# Designing an antibody Fv against a bacterial glutathione S-transferase N-terminal domain-containing protein

Target sequence (possibly one domain of the protein): MLELYQFEECPYSTQVRLKMSEWEIDYVLRNVSKLKPKRRRLKKVSGQTGVPTLIDSGRNVIIPGDEKKIIAYLRKHYRPTSIY

Starting Fv, heavy and light chains: VH: EVQLVESGGGLVQPGGSLRLSCAASGFSVSKYAMHWVRQAPGKGLEWVAVIDSDGTPLAYADSVKGRFTISADTSKNTAYLQMNSLRAEDTAVYYCARTMDESSPVLLYWGQGTLVTVSS VL: DIQMTQSPSSLSASVGDRVTITCRASQDVLKWLAWYQQKPGKAPKLLIYSASKLQSGVPSRFSGSGSGTDFTLTISSLQPEDFATYYCQQNFLRSSTFGQGTKVEIK

Here is the predicted structure of the unmutated complex.
Amino acid sequence: MLELYQFEECPYSTQVRLKMSEWEIDYVLRNVSKLKPKRRRLKKVSGQTGVPTLIDSGRNVIIPGDEKKIIAYLRKHYRPTSIY
Amino acid sequence: EVQLVESGGGLVQPGGSLRLSCAASGFSVSKYAMHWVRQAPGKGLEWVAVIDSDGTPLAYADSVKGRFTISADTSKNTAYLQMNSLRAEDTAVYYCARTMDESSPVLLYWGQGTLVTVSS
Amino acid sequence: DIQMTQSPSSLSASVGDRVTITCRASQDVLKWLAWYQQKPGKAPKLLIYSASKLQSGVPSRFSGSGSGTDFTLTISSLQPEDFATYYCQQNFLRSSTFGQGTKVEIK
Repeated sequence: MLELYQFEECPYSTQVRLKMSEWEIDYVLRNVSKLKPKRRRLKKVSGQTGVPTLIDSGRNVIIPGDEKKIIAYLRKHYRPTSIY
Repeated sequence: EVQLVESGGGLVQPGGSLRLSCAASGFSVSKYAMHWVRQAPGKGLEWVAVIDSDGTPLAYADSVKGRFTISADTSKNTAYLQMNSLRAEDTAVYYCARTMDESSPVLLYWGQGTLVTVSS
Repeated sequence: DIQMTQSPSSLSASVGDRVTITCRASQDVLKWLAWYQQKPGKAPKLLIYSASKLQSGVPSRFSGSGSGTDFTLTISSLQPEDFATYYCQQNFLRSSTFGQGTKVEIK
């Protein structure tokens, strides 16, 4: 299961969401506060408060606070191959 | 009252080094991303670097990668720009800036700037 | 990197004129576009963020529009204090970029 920790106004989180939409990747959107100290759930599950953070529980992967690395990971493991 | 005061500018020879300071008051540097933006005399604004509120450098302009290092010291409430291998094209007024809020990349508060001149 | 191109590079206008400045991004930046005003010897001042949102304390004669790659800053009735250089900035990438600036001169 893919989870993306993010807040809607974050341009870096938006870059990930647009790729997930383009590549038709299903995920759970986990909203966090704009205020880093209030991101207690994200801190607990990932050890840090940066967004976007991707968690892939099926593969035991956490990609904290780096939209470029998240997109590269999704491209490698989840990007569908067009047959048509 | 949010204030940012840059210091450490001056005249330096090509190949030299200089460290700029951005002393913050009215907020904690541990709560906001901090940026450096420079402006060569008579020229436009050029973004230089950003550090996250946790002290992690996030990005540098291609023109300064490998030569400049952004950092912060929360005990002094100060951000820094270490500039190495300076070139004539690095001559500029250097501004530090703080984001609008903890989550926004928009630059609301700016310092007065400090002049760096790189010349033989 | 995303290149930001402003047009025009400079202009002269009379008090009361409607002034339009454009900013074009080399890639889609959605709405992550800010506008700044800079007067000689001063640091830049934020006017508009998220393409169209007016910053607190900025006169309502300033407005922003556009999304994607094409953005516009408009001054509906130019005032003497609006003599300045204006910059757009994309905030879509962490490696942000500014346009080259537009100098507005009052006649």

Residues are numbered sequentially along each chain, not by an antibody convention. All structures and binding effects described here were computed, and none were measured.

The site combined a lysine-rich stretch of the target, K34 to K36, with a patch running from F7 to Q15. Heavy-chain D52, S53 and E102 gathered around target K36, while heavy-chain P105 and light-chain W32 lay against target P11. Light-chain F92 met target T14 and Q15. Light-chain R94 rested on target Y12, hydrogen-bonded to the backbone of target V51 and formed a salt bridge with target E67.

Each step was compared with the working design, the best found up to that point.

## Step 1: heavy-chain S104Y + light-chain W32F

S104 had no steady contact. W32 lay against target E9, P11 and T14 and hydrogen-bonded to the E9 backbone.

The pair gave a predicted gain and became the working design. F32 kept target P11 and T14, Y104 made no steady contact, and heavy-chain E102 picked up target F7 and R39. The smaller ring may have let the loops settle better, but neither mutation was tested alone.

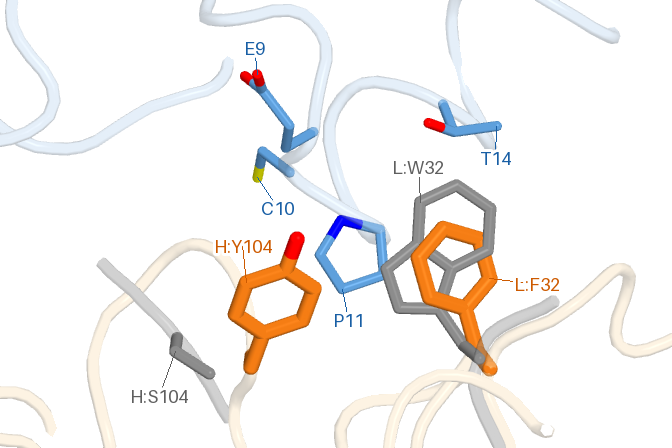
Light-chain W32F and heavy-chain S104Y with target E9, C10, P11 and T14; old side chains are gray, new ones orange and target residues blue. Only one of the repeated predictions is pictured each time, with dashes for its possible hydrogen bonds; the description keeps to bonds found in a majority of the models.

## Step 2: heavy-chain E102N + light-chain F32N

E102 lay against target F7 and K36 and formed salt bridges with K36 and R39. F32 covered target P11 and T14.

This variant was predicted to bind more weakly and could not be placed reliably. Asparagine offers neither a negative charge nor an aromatic face, and either absence could have mattered.

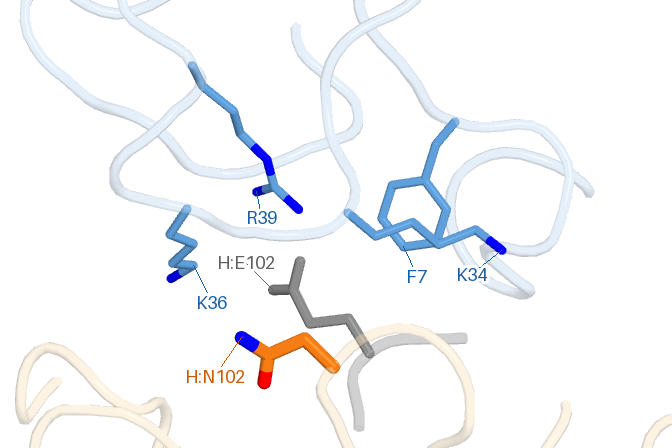
Heavy-chain E102N with target F7, K34, K36 and R39.

## Step 3: heavy-chain E102W + light-chain R94W

Both original residues formed salt bridges, E102 with target K36 and R39, and R94 with target E67.

A large predicted loss followed, with no dependable model of the complex. Tryptophan's bulk probably could not make up for the missing charges.

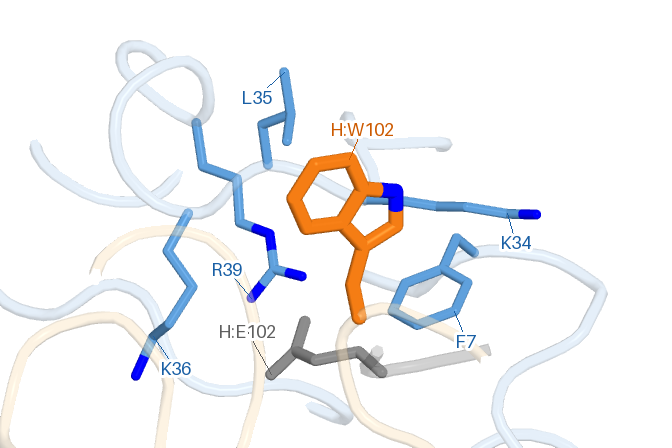
Heavy-chain E102W with target F7, K34, L35, K36 and R39.

## Step 4: heavy-chain V29I + Y104S + light-chain L93G

V29 and Y104 had no steady contacts, and L93 only grazed target Y12 and Q15.

Predicted binding weakened, and the Fv's position became uncertain. The old contacts do not explain this, though glycine may have loosened the loop carrying light-chain F92 and R94.

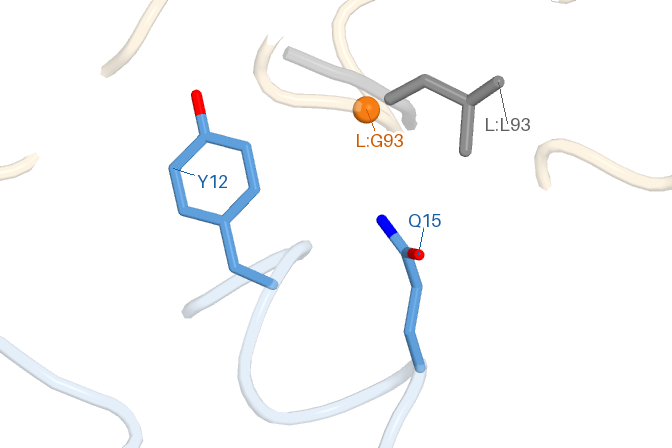
Light-chain L93G with target Y12 and Q15.

## Step 5: heavy-chain S103L + P105V

S103 brushed target F7, E9, P11 and K34, while P105 sat against target P11.

The outcome was a predicted loss, without a trustworthy pose. Proline restrains the backbone, so removing it may have altered the loop's shape; leucine may also have crowded the site.

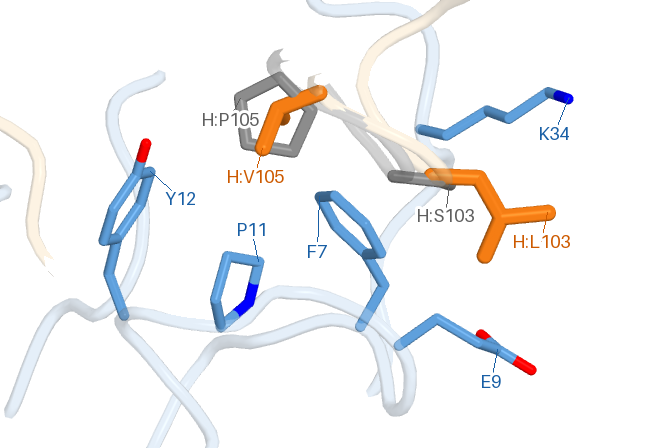
Heavy-chain S103L and P105V with target F7, E9, P11, Y12 and K34.

## Step 6: heavy-chain P105Y + light-chain F32Y

P105 and F32 both contacted target P11, and F32 also reached target T14.

The variant was predicted to bind far more weakly, and its placement was unresolved. The space around target P11 may not have accommodated a new ring and an added hydroxyl.

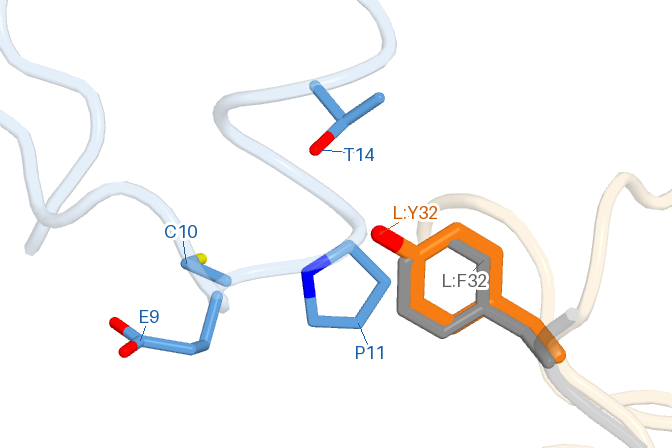
Light-chain F32Y, laid onto the earlier design's pose, with target E9, C10, P11 and T14.

## Step 7: heavy-chain K31Y + G55Y + light-chain L93S

K31 and G55 had no steady partners, and L93 skimmed target Y12 and Q15.

This combination was predicted to bind more tightly and became the working design. Y31 settled against target P37, and heavy-chain D54 gained hydrogen bonds to target T49, although light-chain F92 left target T14. Y55 made no steady contact, and S93 remained peripheral. Aromatic rings pack well on proline, so Y31 plausibly helped, but its share was not isolated.

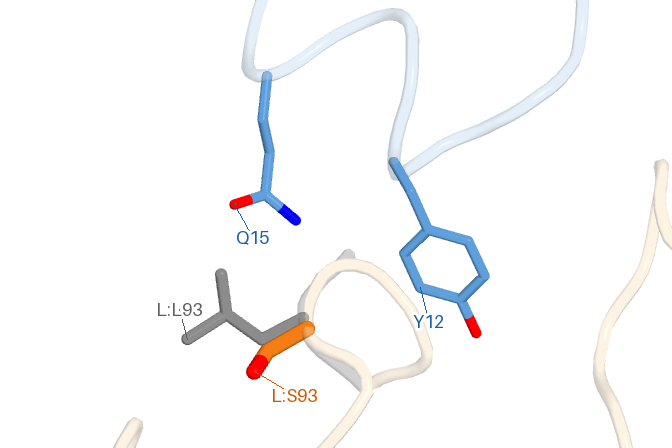
Light-chain L93S with target Y12 and Q15.

## Step 8: heavy-chain D54L + E102I + light-chain L30V

D54 hydrogen-bonded to target T49, E102 paired with target K36 and R39, and L30 lightly touched target T14 and L18.

Together they produced a predicted loss. L54 made no steady contact, I102 lay against target L35 and K36, and V30 only grazed target L18. Nonpolar contact apparently did not repay the lost hydrogen bonds and salt bridges.

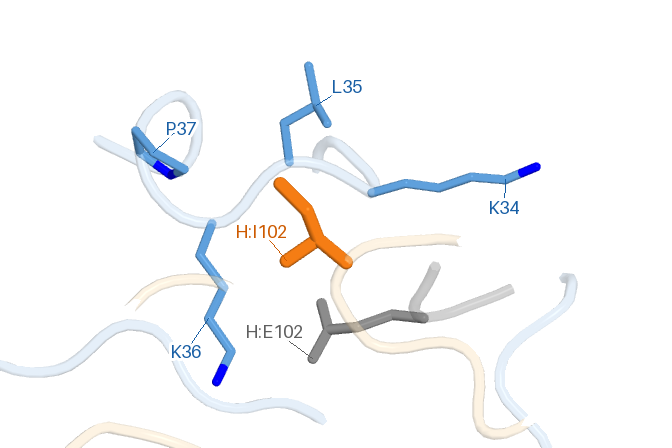
Heavy-chain E102I, with the old binder laid onto the new pose, beside target K34, L35, K36 and P37.

## Step 9: heavy-chain S53G + P105Y + light-chain F32L

S53 hydrogen-bonded to target K36. P105 lay against target P11 and Y12, and F32 against P11.

Predicted binding fell sharply. G53 gave up the hydrogen bond, and although Y105 and L32 both reached target P11, position 105 lost target Y12. P105Y was shared with step 6, making it a suspect, though an unproven one.

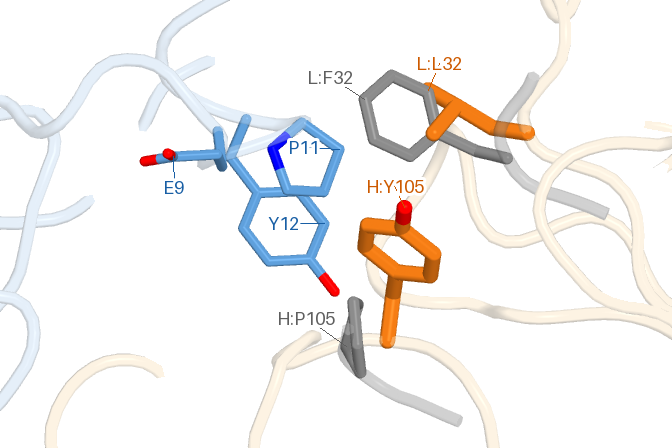
Heavy-chain P105Y and light-chain F32L with target E9, P11 and Y12.

## Step 10: heavy-chain S53D + M100S + light-chain N91L

S53 hydrogen-bonded to target K36, M100 had no steady contact, and N91 brushed target P11 and Y12.

A predicted gain made this the new working design. D53 formed a salt bridge with target K36, while S100 and L91 added no firm contacts. The pose shifted: heavy-chain D101 met target L35, the heavy-chain E102 backbone bonded to target K34, and heavy-chain Y104 reached target F7. Heavy-chain D54 let go of target T49. Another acid beside the lysine is a likely reason for the gain, although the rearrangement may also have contributed.

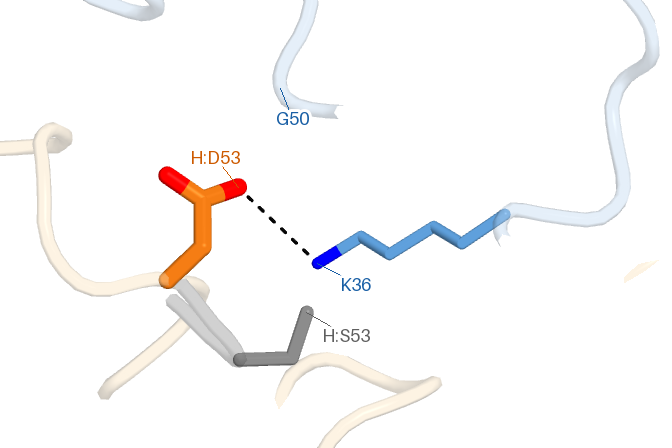
Heavy-chain S53D with target K36 and G50.

## Step 11: heavy-chain Y31L + Y55G + light-chain R94F

Y31 rested on target P37, and Y55 now lay against target Q48 and P64. R94 engaged target Y12, V51 and E67.

The predicted loss was large, and no convincing pose emerged. Phenylalanine cannot supply arginine's hydrogen bond or salt bridge, and removing the tyrosines probably compounded the cost.

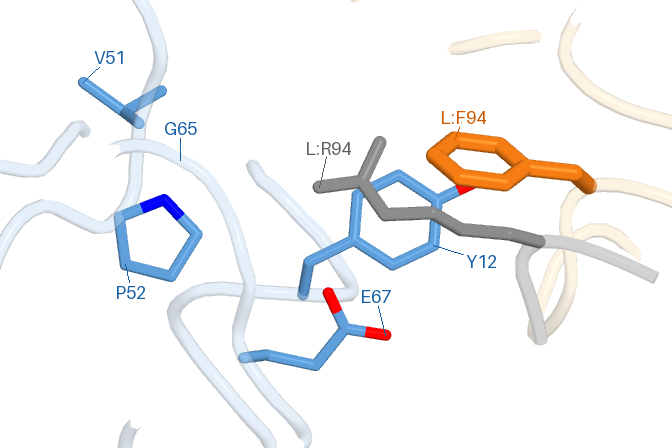
Light-chain R94F with target Y12, V51, P52, G65 and E67.

## Step 12: heavy-chain T56V + light-chain R94G

T56 hydrogen-bonded to the backbone of target G65, and R94 held target Y12, V51 and E67.

This pair was predicted to bind much more weakly and could not be positioned with confidence. Valine lacks threonine's hydroxyl, and glycine has no side chain. Tryptophan, phenylalanine and glycine at 94 had all accompanied large predicted losses, which suggests that arginine's charge and reach mattered.

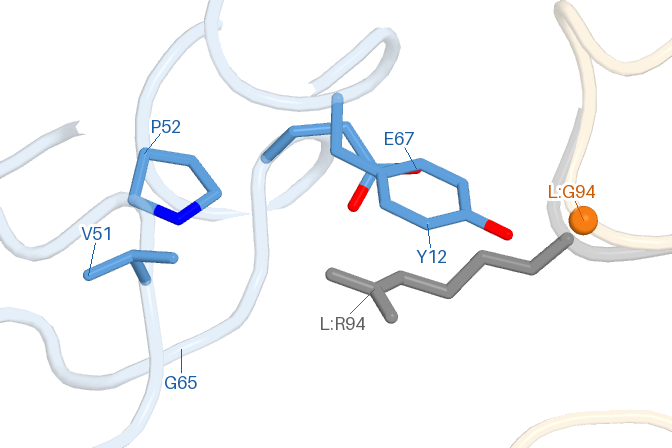
Light-chain R94G with target Y12, V51, P52, G65 and E67.

## Step 13: heavy-chain D101L + V106G + light-chain L33F

D101 lay against target L35; V106 and L33 had no steady contacts.

The result was a predicted loss. L101 touched target K34 and L35 and bonded to K34 through its backbone. However, heavy-chain E102 lost its own bond to K34, and heavy-chain Y104 and P105 left target Y12. G106 and F33 stayed clear of the target but may have disturbed the loops.

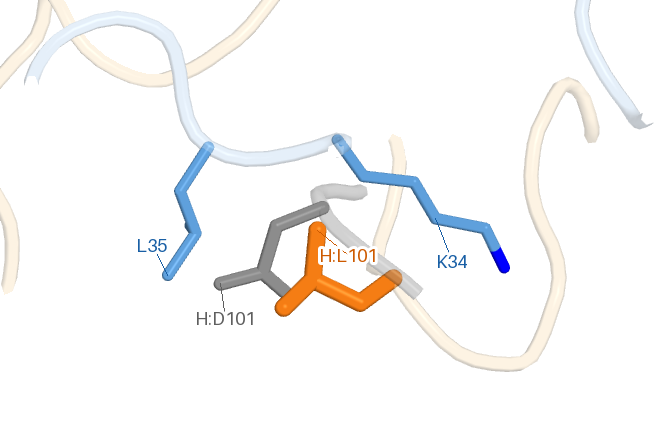
Heavy-chain D101L with target K34 and L35.

## Step 14: heavy-chain D101Y + E102W

D101 contacted target L35, and the E102 backbone hydrogen-bonded to target K34.

Binding was predicted to be far weaker. Y101 kept target L35, but W102 only grazed target K34. Heavy-chain Y104 lost target F7 and Y12, and heavy-chain P105 also lost Y12. The rings probably displaced the loop while removing negative charge near the target's lysines.

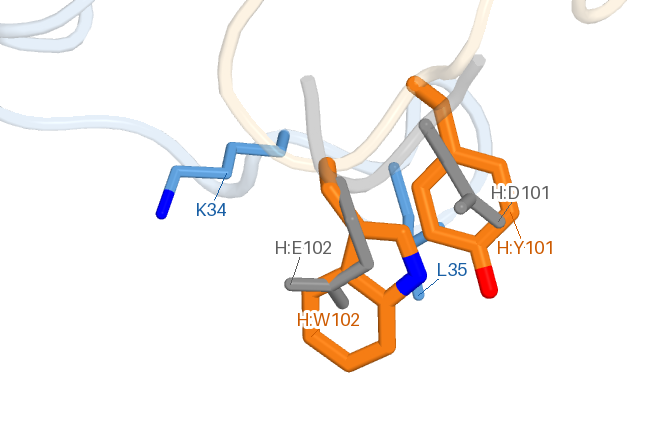
Heavy-chain D101Y and E102W with target K34 and L35.

## Step 15: heavy-chain T56D + L58K + light-chain L91N

T56 bonded to the backbone of target G65, L58 had no steady contact, and L91 skimmed target P11 and Y12.

Predicted binding was essentially unchanged, and the working design stayed. D56 touched target G65 without the hydrogen bond, K58 found no partner, and N91 remained marginal. Unless effects cancelled, neither that bond nor leucine at 91 was essential.

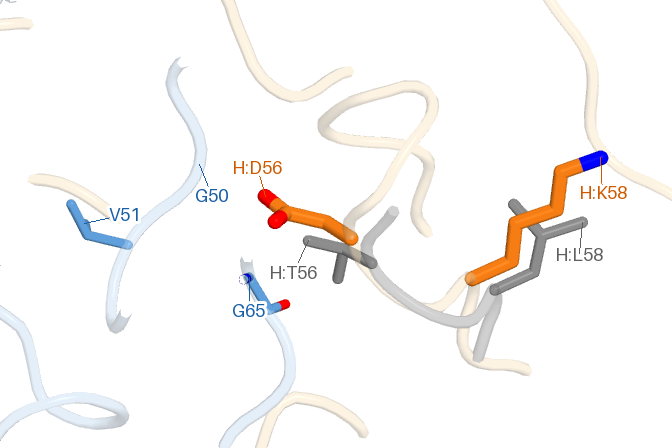
Heavy-chain T56D and L58K with target G50, V51 and G65.

## Step 16: heavy-chain Y32I + P105G + light-chain F92Y

Y32 had no steady contact, and P105 lay against target P11 and Y12. F92 rested on target Q15 and bonded to it through its backbone.

These mutations brought a large predicted loss. Y92 preserved the contacts with target Q15, whereas I32 and G105 made no steady ones. Losing proline's packing and rigidity is the likeliest cause, consistent with the valine and tyrosine variants at 105.

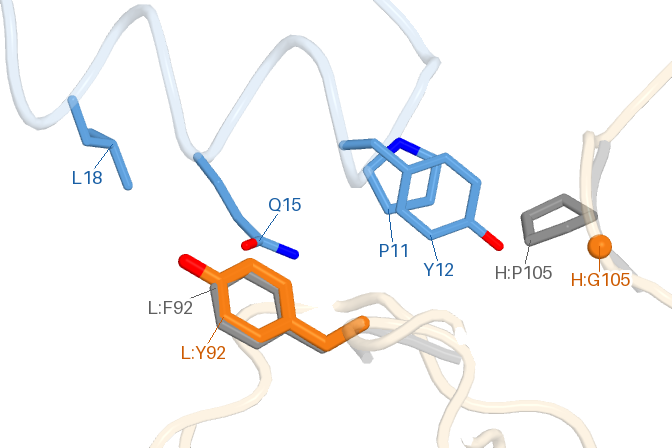
Light-chain F92Y and heavy-chain P105G with target P11, Y12, Q15 and L18.

## Step 17: heavy-chain D101L + light-chain K31N

D101 lay against target L35, and K31 had no steady contact.

The variant was predicted to bind more weakly. L101 kept target L35 and, as in step 13, made a backbone hydrogen bond to target K34 while heavy-chain E102 lost its own. N31 made no steady contact. With leucine and tyrosine both accompanying predicted losses, aspartate's charge probably suited this basic surface.

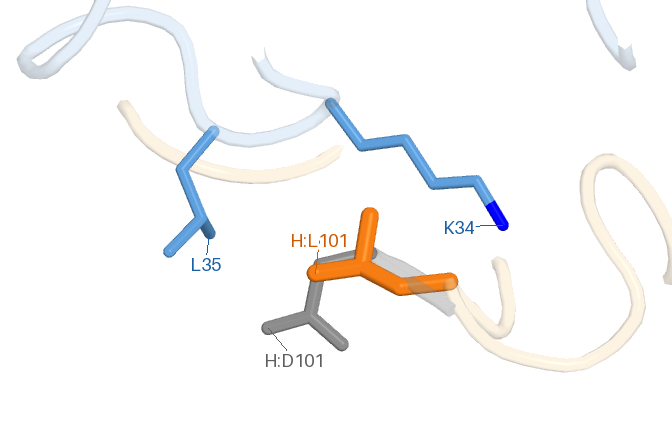
Heavy-chain D101L with target K34 and L35.

## The final design

The best design came from step 10. It carried heavy-chain K31Y + S53D + G55Y + M100S + S104Y and light-chain W32F + N91L + L93S. It was predicted to bind far more tightly than the starting Fv, with a confidently modelled interface.

Final sequences: VH: EVQLVESGGGLVQPGGSLRLSCAASGFSVSYYAMHWVRQAPGKGLEWVAVIDDDYTPLAYADSVKGRFTISADTSKNTAYLQMNSLRAEDTAVYYCARTSDESYPVLLYWGQGTLVTVSS VL: DIQMTQSPSSLSASVGDRVTITCRASQDVLKFLAWYQQKPGKAPKLLIYSASKLQSGVPSRFSGSGSGTDFTLTISSLQPEDFATYYCQQLFSRSSTFGQGTKVEIK

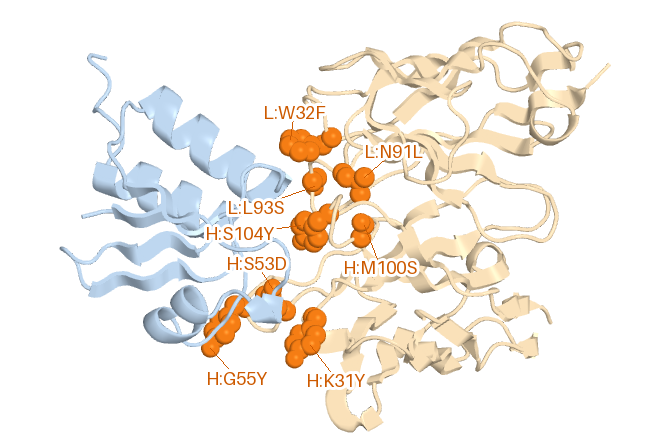
The final complex, with the target pale blue, the binder pale orange and side chains that differ from the start as orange spheres.

## What this target wants from a binder

Mutations always came in groups, so preferences at single positions are inferences.

The predictions favored acids facing target K34 to K36: heavy-chain D52 and D53 paired with K36, with heavy-chain D101 and E102 alongside. At target E67 they favored the opposite charge, light-chain R94, which also engaged target Y12 and the V51 backbone.

Around target P11 and Y12, they favored compact, rigid heavy-chain P105, flanked by aromatic heavy-chain Y104 and light-chain F32. Other rings completed the modelled interface: heavy-chain Y31 on target P37, heavy-chain Y55 on target Q48 and P64, and light-chain F92 on target Q15. Heavy-chain 56 and 58 and light-chain 91 appeared more tolerant.

The predictions argued against replacing light-chain R94 or heavy-chain P105, and against trading the heavy-chain acids for neutral or bulky side chains, even where the replacement made new contacts.